# Substitutions in a minibinder against a DUF2288 protein

The target was a DUF2288 domain-containing protein from Gammaproteobacteria.

Target sequence: MHKPTPPDAWLAEEAENPELVRAKIISETARISWLELQKFYAAGSVISVAAELDLISVAFAFSRDDKQQVARWLQSGQVERASEQQAQQWYQQQAELWAVVISPWVLVQDKPLPQQLN

Starting binder sequence: MRKGRKLTPRERREMLEMADRQAEVMEPLRDALLRRERKRGDEERVRGIERDAEELERLFLKVRETGSEEDYEEFRRFMRSFIREHGR

Co-folded model of the target and the binder:
């Protein structure tokens, strides 16, 4: 018989269905203003995700504590702590970023300007 | 309301891309939940999941058709409700 999943054990759950974990991640992913994110940046908690990566896949790897995959992204520079230059740029632009919390981290992604849309 | 302004072309594109990703993630979840409840023989839960999955798809397609932030937020709210109701 399964034990109930504790509400605050998000990162510690190894038995939870991967499909459910991804769905929870994407349901909590939202467009957030940099003004609201600045406190997490000041705490060193903001992780910048390169535009070419899938934010949900990166968040999933973080939630599973996949140290090898995270290390690969850090080594390639595709995932990094948000830099002072990025923070300054986002502030000046009044940017809104796609963001998801995988405690203690806040993962953010700034996508490039769009092509023409219908 | 806080979102009284029109979306820029970039904002609309990003919203639609996110909606596409959300729908893509929800399909495997739907399938896994249906398999679970069919194995358990719980026909009432199967019917509930099927009905809600159809509504989720309808809301998604409306987002694709209109590209409006209002339709996207309705889709997003329903997606979160689906996960809460069926995901435990």
């Amino acid at each position: 018989m399964h034990k109930p999943t504790p509400p605050d054990a998000w990162l510690a759950e190894e038995a939870e269905n991967p499909e459910l974990v991804r769905a929870k991640i994407i349901s909590e992913t939202a467009r957030i203003s940099w003004l609201e994110l600045q406190k997490f940046y000041a705490a060193g908690s903001v992780i910048s995700v390169a535009a070419e990566l899938d934010l949900i896949s990166v968040a999933f790897a973080f939630s599973r504590d996949d140290k090898q995959q995270v290390a690969r992204w850090l080594q390639s520079g595709q995932v990094e702590r948000a830099s002072e230059q990025q923070a300054q740029q986002w502030y000046q632009q009044q940017a809104e970023l796609w963001a998801v919390v995988i405690s203690p981290w806040v993962l953010v992604q700034d996508k490039p300007l769009p092509q023409q849309l219908n | 309301m806080r979102k009284g302004r029109k979306l820029t072309p970039r904002e609309r594109r990003e919203m639609l891309e996110m909606a596409d990703r959300q729908a893509e993630v929800m399909e495997p979840l739907r399938d896994a939940l249906l398999r679970r409840e069919r194995k358990r023989g719980d026909e009432e839960r199967v019917r509930g999941i099927e009905r809600d999955a159809e509504e989720l798809e309808r809301l998604f397609l409306k987002v694709r058709e209109t590209g409006s932030e209002e339709d996207y937020e309705e889709f997003r709210r329903f997606m979160r409700s689906f996960i809460r109701e069926h995901g435990r």

All structures and effects on binding were computed rather than measured, with each outcome reflecting how a predictive model judged the interface.

## 1. Arg21Lys + Pro28Gly

Arg21Lys + Pro28Gly was predicted to be advantageous and became the baseline. In binder helix 1, Arg21 had formed a salt bridge with target Asp54, whereas lysine only grazed Asp54 and Ile26. Position 28 stayed at the fringe of target Glu19, but binder Ala32 now rested against that residue. Removing a proline may have relaxed the helix, although neither substitution was tested alone.

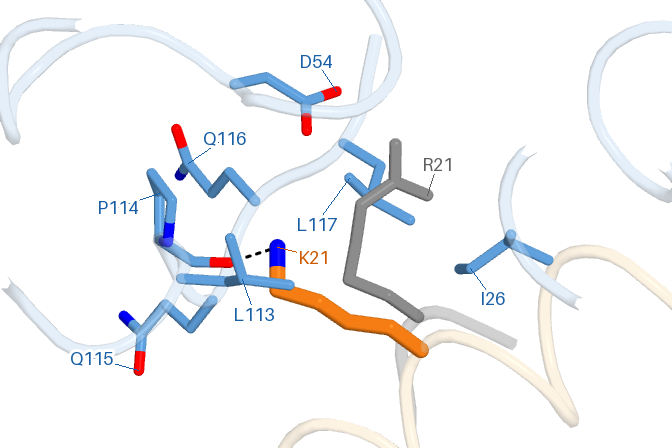
Arg21Lys near target Ile26 and Asp54, with the old side chain in gray, the new one in orange and target residues in blue. Only one of the repeated predictions is pictured each time, with dashes for its possible hydrogen bonds; a bond that most other predictions lack is treated as absent in the text.

## 2. Glu14Gln + Leu29Arg

Predicted affinity decreased sharply with Glu14Gln + Leu29Arg. Binder Leu29 had lain against target Leu20 and Ala23; arginine kept those contacts and added a salt bridge to Glu19. Earlier in helix 1, Gln14 lost the glutamate's faint contact with target Arg31. Placing a charge on a nonpolar patch may have cost more than the new bridge returned.

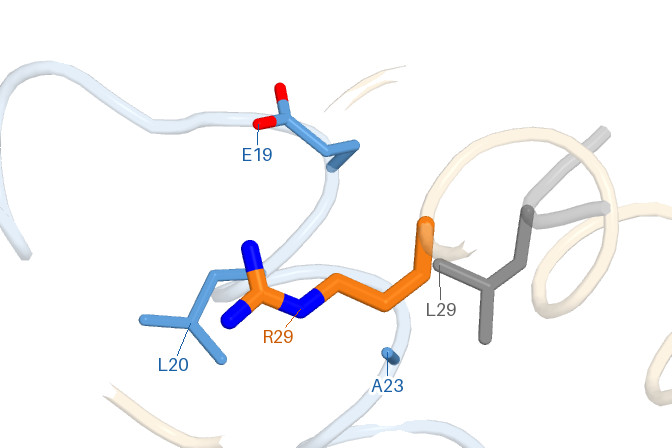
Leu29Arg beside target Glu19, Leu20 and Ala23.

## 3. Arg13Leu + Lys21Trp

Arg13Leu + Lys21Trp was predicted to be damaging. Binder position 13 had no lasting target contact in either form. Tryptophan spread over target Ile26, Leu55 and Ile56, giving up the lysine's light contact with Asp54, and binder Leu29 reached target Glu19. The additional packing did not translate into a better design.

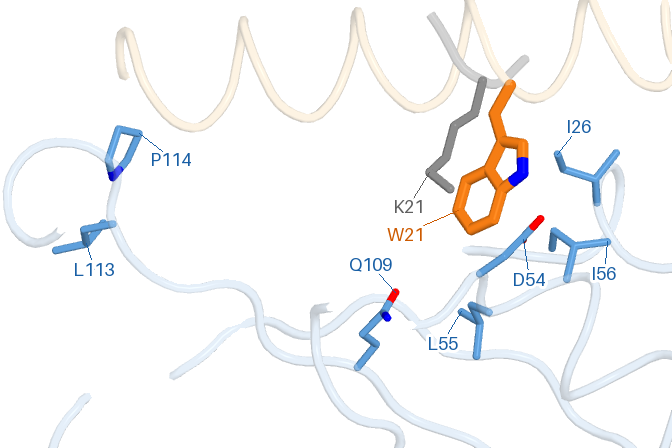
Lys21Trp with target Ile26, Asp54, Leu55 and Ile56.

## 4. Met18Asp + Arg80Tyr

With Met18Asp + Arg80Tyr, predicted affinity decreased greatly. Met18 in binder helix 1 had covered target Ile26, Thr29 and Trp98; aspartate retained Trp98 and paired with Arg31. In helix 3, Tyr80 gave up a salt bridge to target Glu28 and only brushed Ser27. The binder shifted, and its Gln22 lost a hydrogen bond to the target Ile26 backbone. Either the lost hydrophobic cover or the lost charge pair could have been responsible.

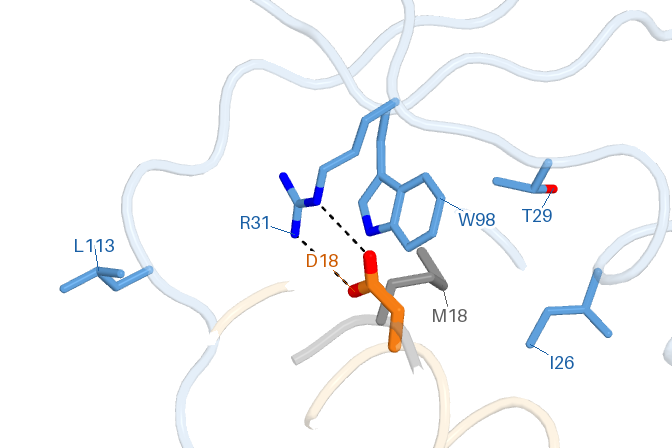
Met18Asp among target Ile26, Thr29, Arg31 and Trp98.

## 5. Lys21Tyr + Ser81Arg

Lys21Tyr + Ser81Arg was predicted to be tolerated, and the baseline stood. Tyrosine lay against target Ile26, Ile56 and Pro114 and hydrogen-bonded to Asp54, while position 81 in helix 3 stayed out of contact. Binder Glu24 gained target Leu117, and binder Met18 lost target Thr29. The hydroxyl may have made an aromatic ring acceptable beside the aspartate.

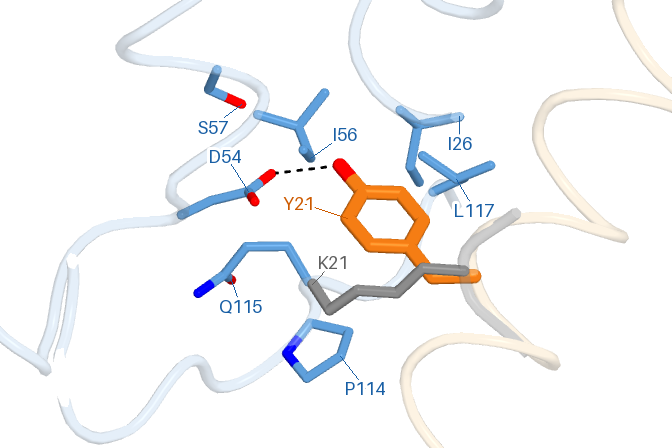
Lys21Tyr alongside target Ile26, Asp54, Ile56 and Pro114.

## 6. Lys21Asn + Glu24His

Lys21Asn + Glu24His decreased predicted affinity. Asparagine settled against target Ile26 but no longer reached Asp54, and binder position 24 held no stable contact before or after. A short, neutral side chain was perhaps a poorer partner for that acidic site.

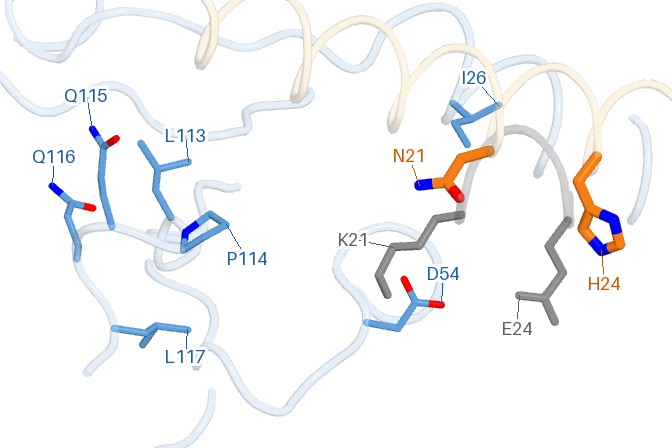
Lys21Asn + Glu24His, shown with target Ile26, Asp54 and Leu117.

## 7. Glu14Trp + Ala32Val

The variant Glu14Trp + Ala32Val was predicted to be damaging. Binder Glu14 had skimmed target Arg31, Trp98 and Pro112, whereas tryptophan pressed against Trp98 and Lys111. Val32 met target Glu19 as alanine had. The contacts gave no clear cause, though the lost negative charge or valine's weaker helix preference could have mattered.

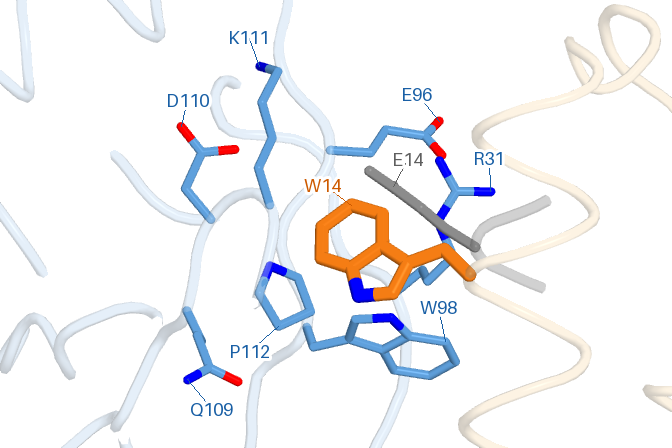
Glu14Trp near target Arg31, Trp98 and Lys111.

## 8. Arg10Lys + Glu14Asp

Arg10Lys + Glu14Asp left predicted affinity essentially unchanged and was not kept. Both helix 1 substitutions preserved charge. Lys10 exchanged a faint contact with target Asp110 for packing against Leu113, Asp14 stayed loosely near target Arg31 and Trp98, and binder Met18 lost target Thr29. These small changes may have offset one another.

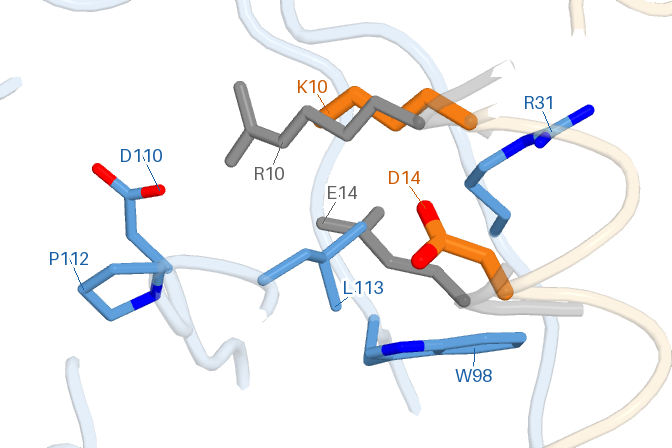
Arg10Lys + Glu14Asp with target Arg31, Trp98, Asp110 and Leu113.

## 9. Val25Leu + Leu29Ile

Val25Leu + Leu29Ile was predicted to be severely damaging. A turn apart in binder helix 1, Val25 had contacted target Arg22, Ala23 and Ile26, and Leu29 had contacted target Leu20 and Ala23. The variant could not be placed reliably, so its contacts were unknown. Since both residues stayed hydrophobic, side-chain shape probably mattered.

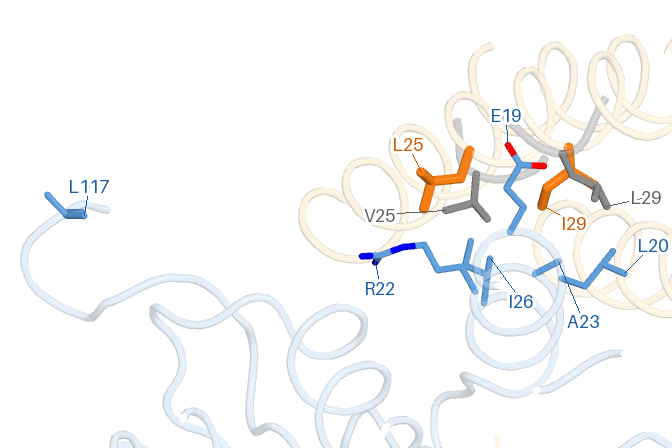
Val25Leu + Leu29Ile, shown with target Leu20, Arg22, Ala23 and Ile26.

## 10. Lys21Phe + Ile83Tyr

For Lys21Phe + Ile83Tyr, predicted affinity decreased steeply, and again no dependable binding arrangement emerged. Ile83 in binder helix 3 had fitted against target Ala23 and Lys24, where tyrosine may have been too bulky. Phenylalanine also offered no polar group to target Asp54. The two effects could not be separated.

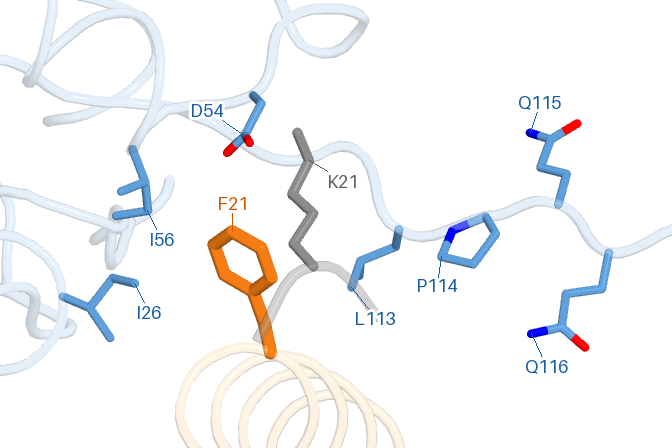
Lys21Phe, shown with target Ile26, Asp54 and Ile56.

## 11. Gln22Met + Ala53Phe

Gln22Met + Ala53Phe increased predicted affinity, and both substitutions entered the baseline. In helix 1, Met22 gave up the glutamine's hydrogen bond to the target Ile26 backbone but stayed against that residue. Position 53 in helix 2 made no persistent target contact either way. Binder Leu29 gained target Glu19, while binder Met18 lost target Thr29. Methionine may have better suited the nonpolar isoleucine, although Phe53 could have acted through the binder's own fold.

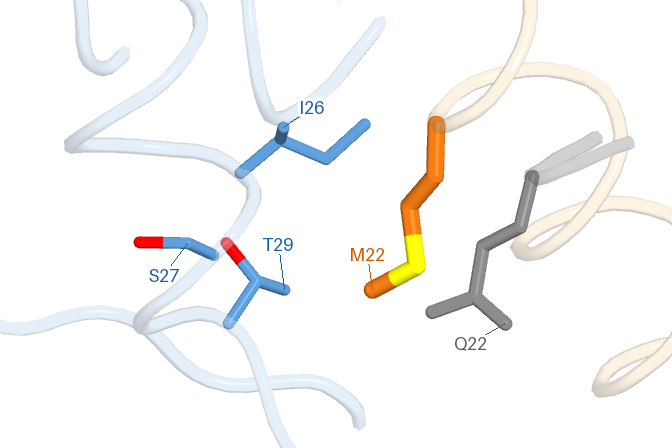
Gln22Met beside target Ile26, Ser27 and Thr29.

## 12. Arg5Lys + Met22Gln

Against the new baseline, Arg5Lys + Met22Gln was predicted to be damaging. Glutamine restored the hydrogen bond to target Ile26, and Lys5, in a binder loop, turned a marginal contact with target Glu96 into a salt bridge. However, binder Arg10 lost its hydrogen bond to the target Lys111 backbone, and binder Leu29 left target Glu19. With Phe53 still present, this supported a role for Met22 without isolating it.

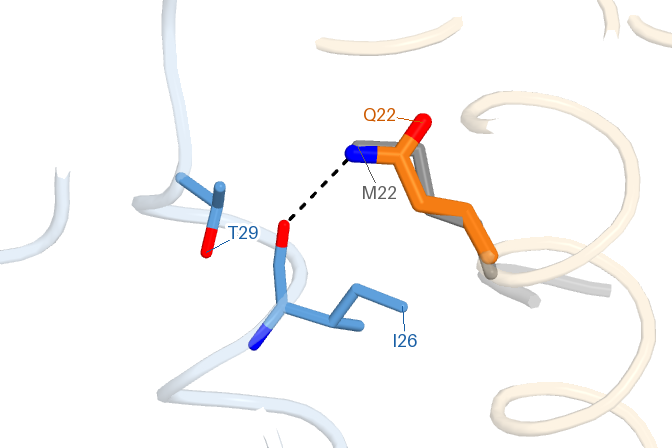
Met22Gln next to target Ile26 and Thr29.

## 13. Arg10Lys + Lys21Met

Arg10Lys + Lys21Met brought a decrease in predicted affinity. In this baseline, binder Arg10 formed a salt bridge with target Asp110, hydrogen-bonded to the Lys111 backbone and leaned on Leu113; lysine kept only the last. Met21 lost the salt bridge that Lys21 now made with target Asp54. Arg10Lys had been tolerated in variant 8, perhaps because the arginine was then less engaged.

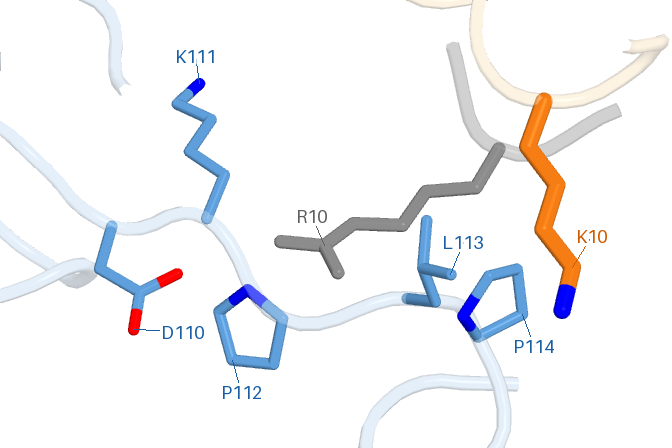
Arg10Lys by target Asp110, Lys111 and Leu113.

## 14. Leu29Ile + Arg36Asn

Leu29Ile + Arg36Asn was predicted to be highly damaging. Isoleucine met target Glu19 and Leu20 as leucine had, and position 36, further along helix 1, remained unengaged. Binder Lys21 and Met79 gained target Ile26 and Ala23, respectively, while binder Arg80 lost its hydrogen bond to the target Ser27 backbone. These changes hardly explained so large an effect, but Leu29Ile had also featured in variant 9, suggesting that branching near the backbone fitted poorly.

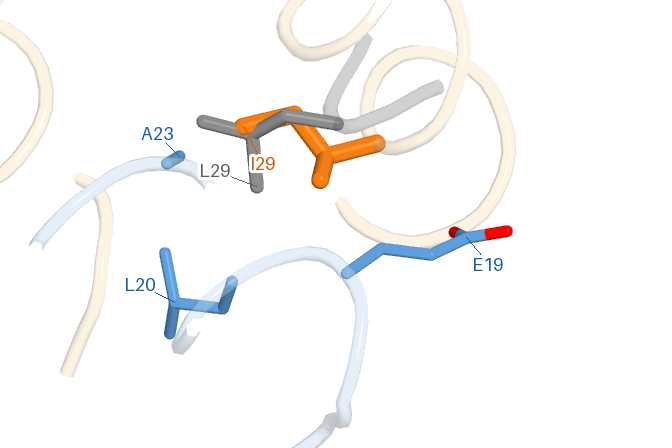
Leu29Ile with target Glu19, Leu20 and Ala23.

## 15. Glu14Arg + Arg80Trp

After Glu14Arg + Arg80Trp, predicted affinity decreased markedly. Binder Glu14 had held a salt bridge to target Arg31 and a hydrogen bond to Trp98, and arginine lost both. Trp80 gave up the hydrogen bond to target Ser27. A new bridge from binder Glu69 to target Arg31 apparently could not make up for losses on both helices.

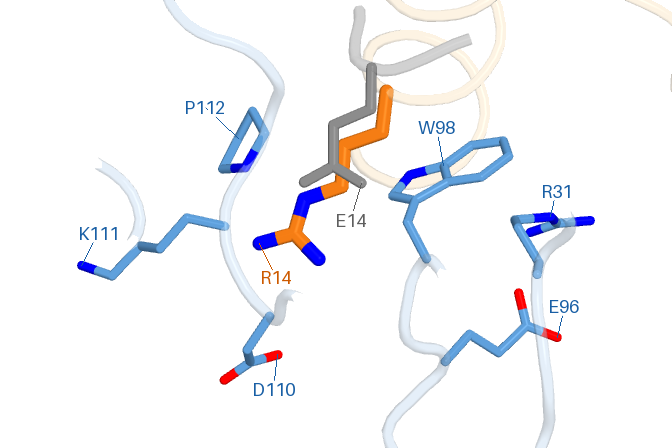
Glu14Arg near target Arg31, Trp98 and Pro112.

## 16. Lys21Glu + Met22Arg

Lys21Glu + Met22Arg was predicted to be very damaging, leaving the binder's placement uncertain. Judging from the baseline contacts, glutamate would have faced a like charge at target Asp54, and arginine would have brought a charge against the hydrophobic target Ile26. Either could have disrupted the interface.

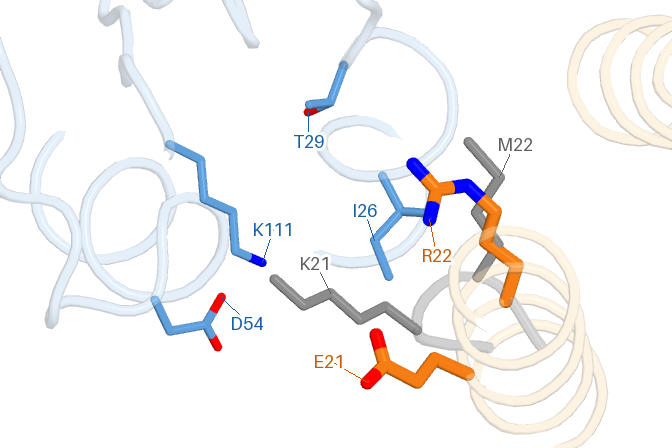
Lys21Glu + Met22Arg, shown with target Ile26, Thr29, Asp54 and Lys111.

## 17. Glu11Met + Met22Tyr

Glu11Met + Met22Tyr produced a large decrease in predicted affinity. In helix 1, Met11 removed a like-charge approach to target Glu96, while Tyr22 stayed on target Ile26 and hydrogen-bonded to the Thr29 backbone. Binder Lys21 gained target Ile26 and Ile56, but binder Arg80 lost its bond to target Ser27. Most of this looked favorable, so the cause was unclear; the rigid ring may have fitted less well than methionine.

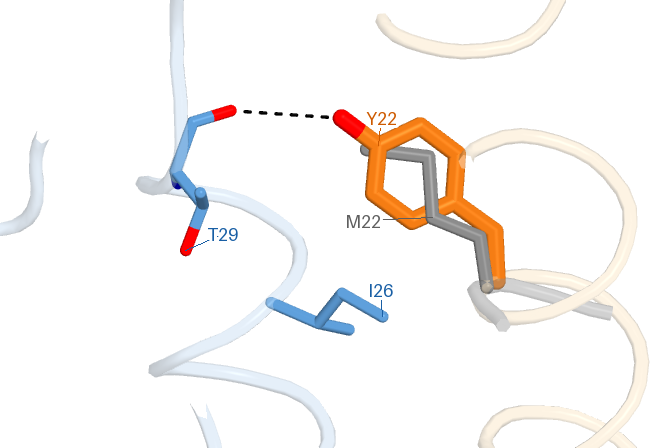
Met22Tyr beside target Ile26 and Thr29.

## 18. Glu11Tyr + Val25Leu

Glu11Tyr + Val25Leu was predicted to be tolerated and was not carried forward. Tyr11 traded proximity to target Glu96 for contact with Arg31 and Trp98. Leu25 kept target Arg22 and Ile26 but lost Ala23. At target Ser27, binder Arg76 gained packing and binder Arg80 lost its hydrogen bond. This pointed further toward Leu29Ile as the problem in variant 9, although the baseline differed.

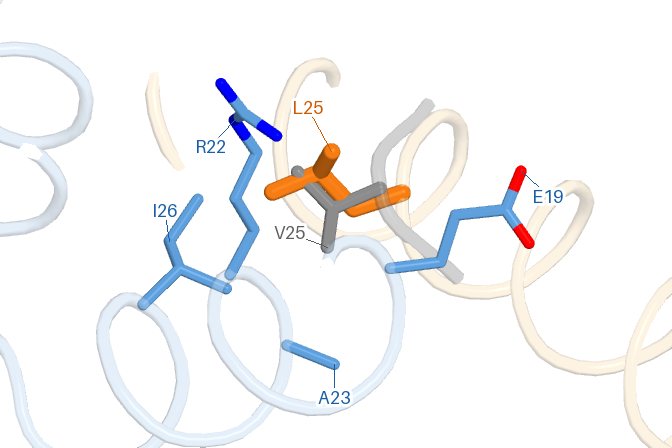
Val25Leu among target Arg22, Ala23 and Ile26.

## The final design and what the predictions favored

Variant 11 was the best design, carrying Arg21Lys + Gln22Met + Pro28Gly + Ala53Phe. Its complex was modelled with confidence, and its predicted affinity was far above that of the starting binder.

Final binder sequence: MRKGRKLTPRERREMLEMADKMAEVMEGLRDALLRRERKRGDEERVRGIERDFEELERLFLKVRETGSEEDYEEFRRFMRSFIREHGR

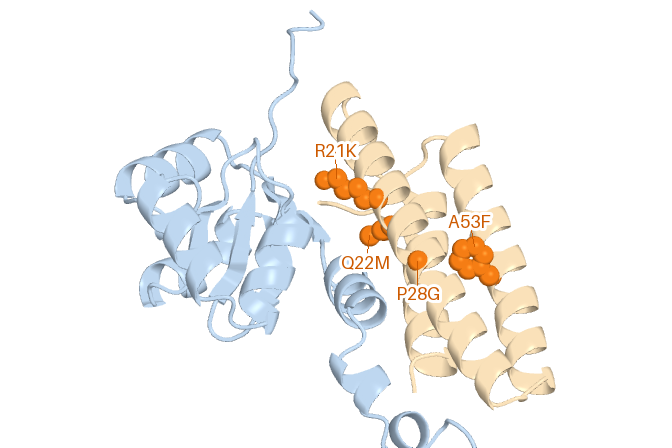
The whole final complex, with the target in pale blue, the binder in pale orange and side chains that differ from the start as orange spheres.

The predictions favored a nonpolar face on binder helix 1 laid along the target helix from Glu19 to Ile26. Binder Met18, Met22 and Val25 surrounded target Ile26, binder Leu29 covered target Glu19 and Leu20, and binder Ala32 also met Glu19. Every variant that replaced Leu29 fared far worse, whereas position 25 accepted leucine in one setting. From helix 3, Ile83 covered target Ala23 and Lys24, and Met79 lay against target Ser27.

Around this core, the preferred binder had complementary charges: Arg10 for target Asp110, an acid at position 14 for target Arg31 and Trp98, and Lys21 for target Asp54, where a hydrogen-bonding tyrosine was also tolerated. Binder Arg76 and Arg80 bonded to the target Ser27 backbone.

Because substitutions came in pairs, these preferences remained inferences. The predictions argued against charges at binder positions 18, 22 and 29, charge reversal at 14 or 21, isoleucine at 29, aromatic rings at 22, 80 or 83, and possibly proline at 28. They favored preserving the aliphatic fit and its surrounding charge pairs over adding contacts at their expense.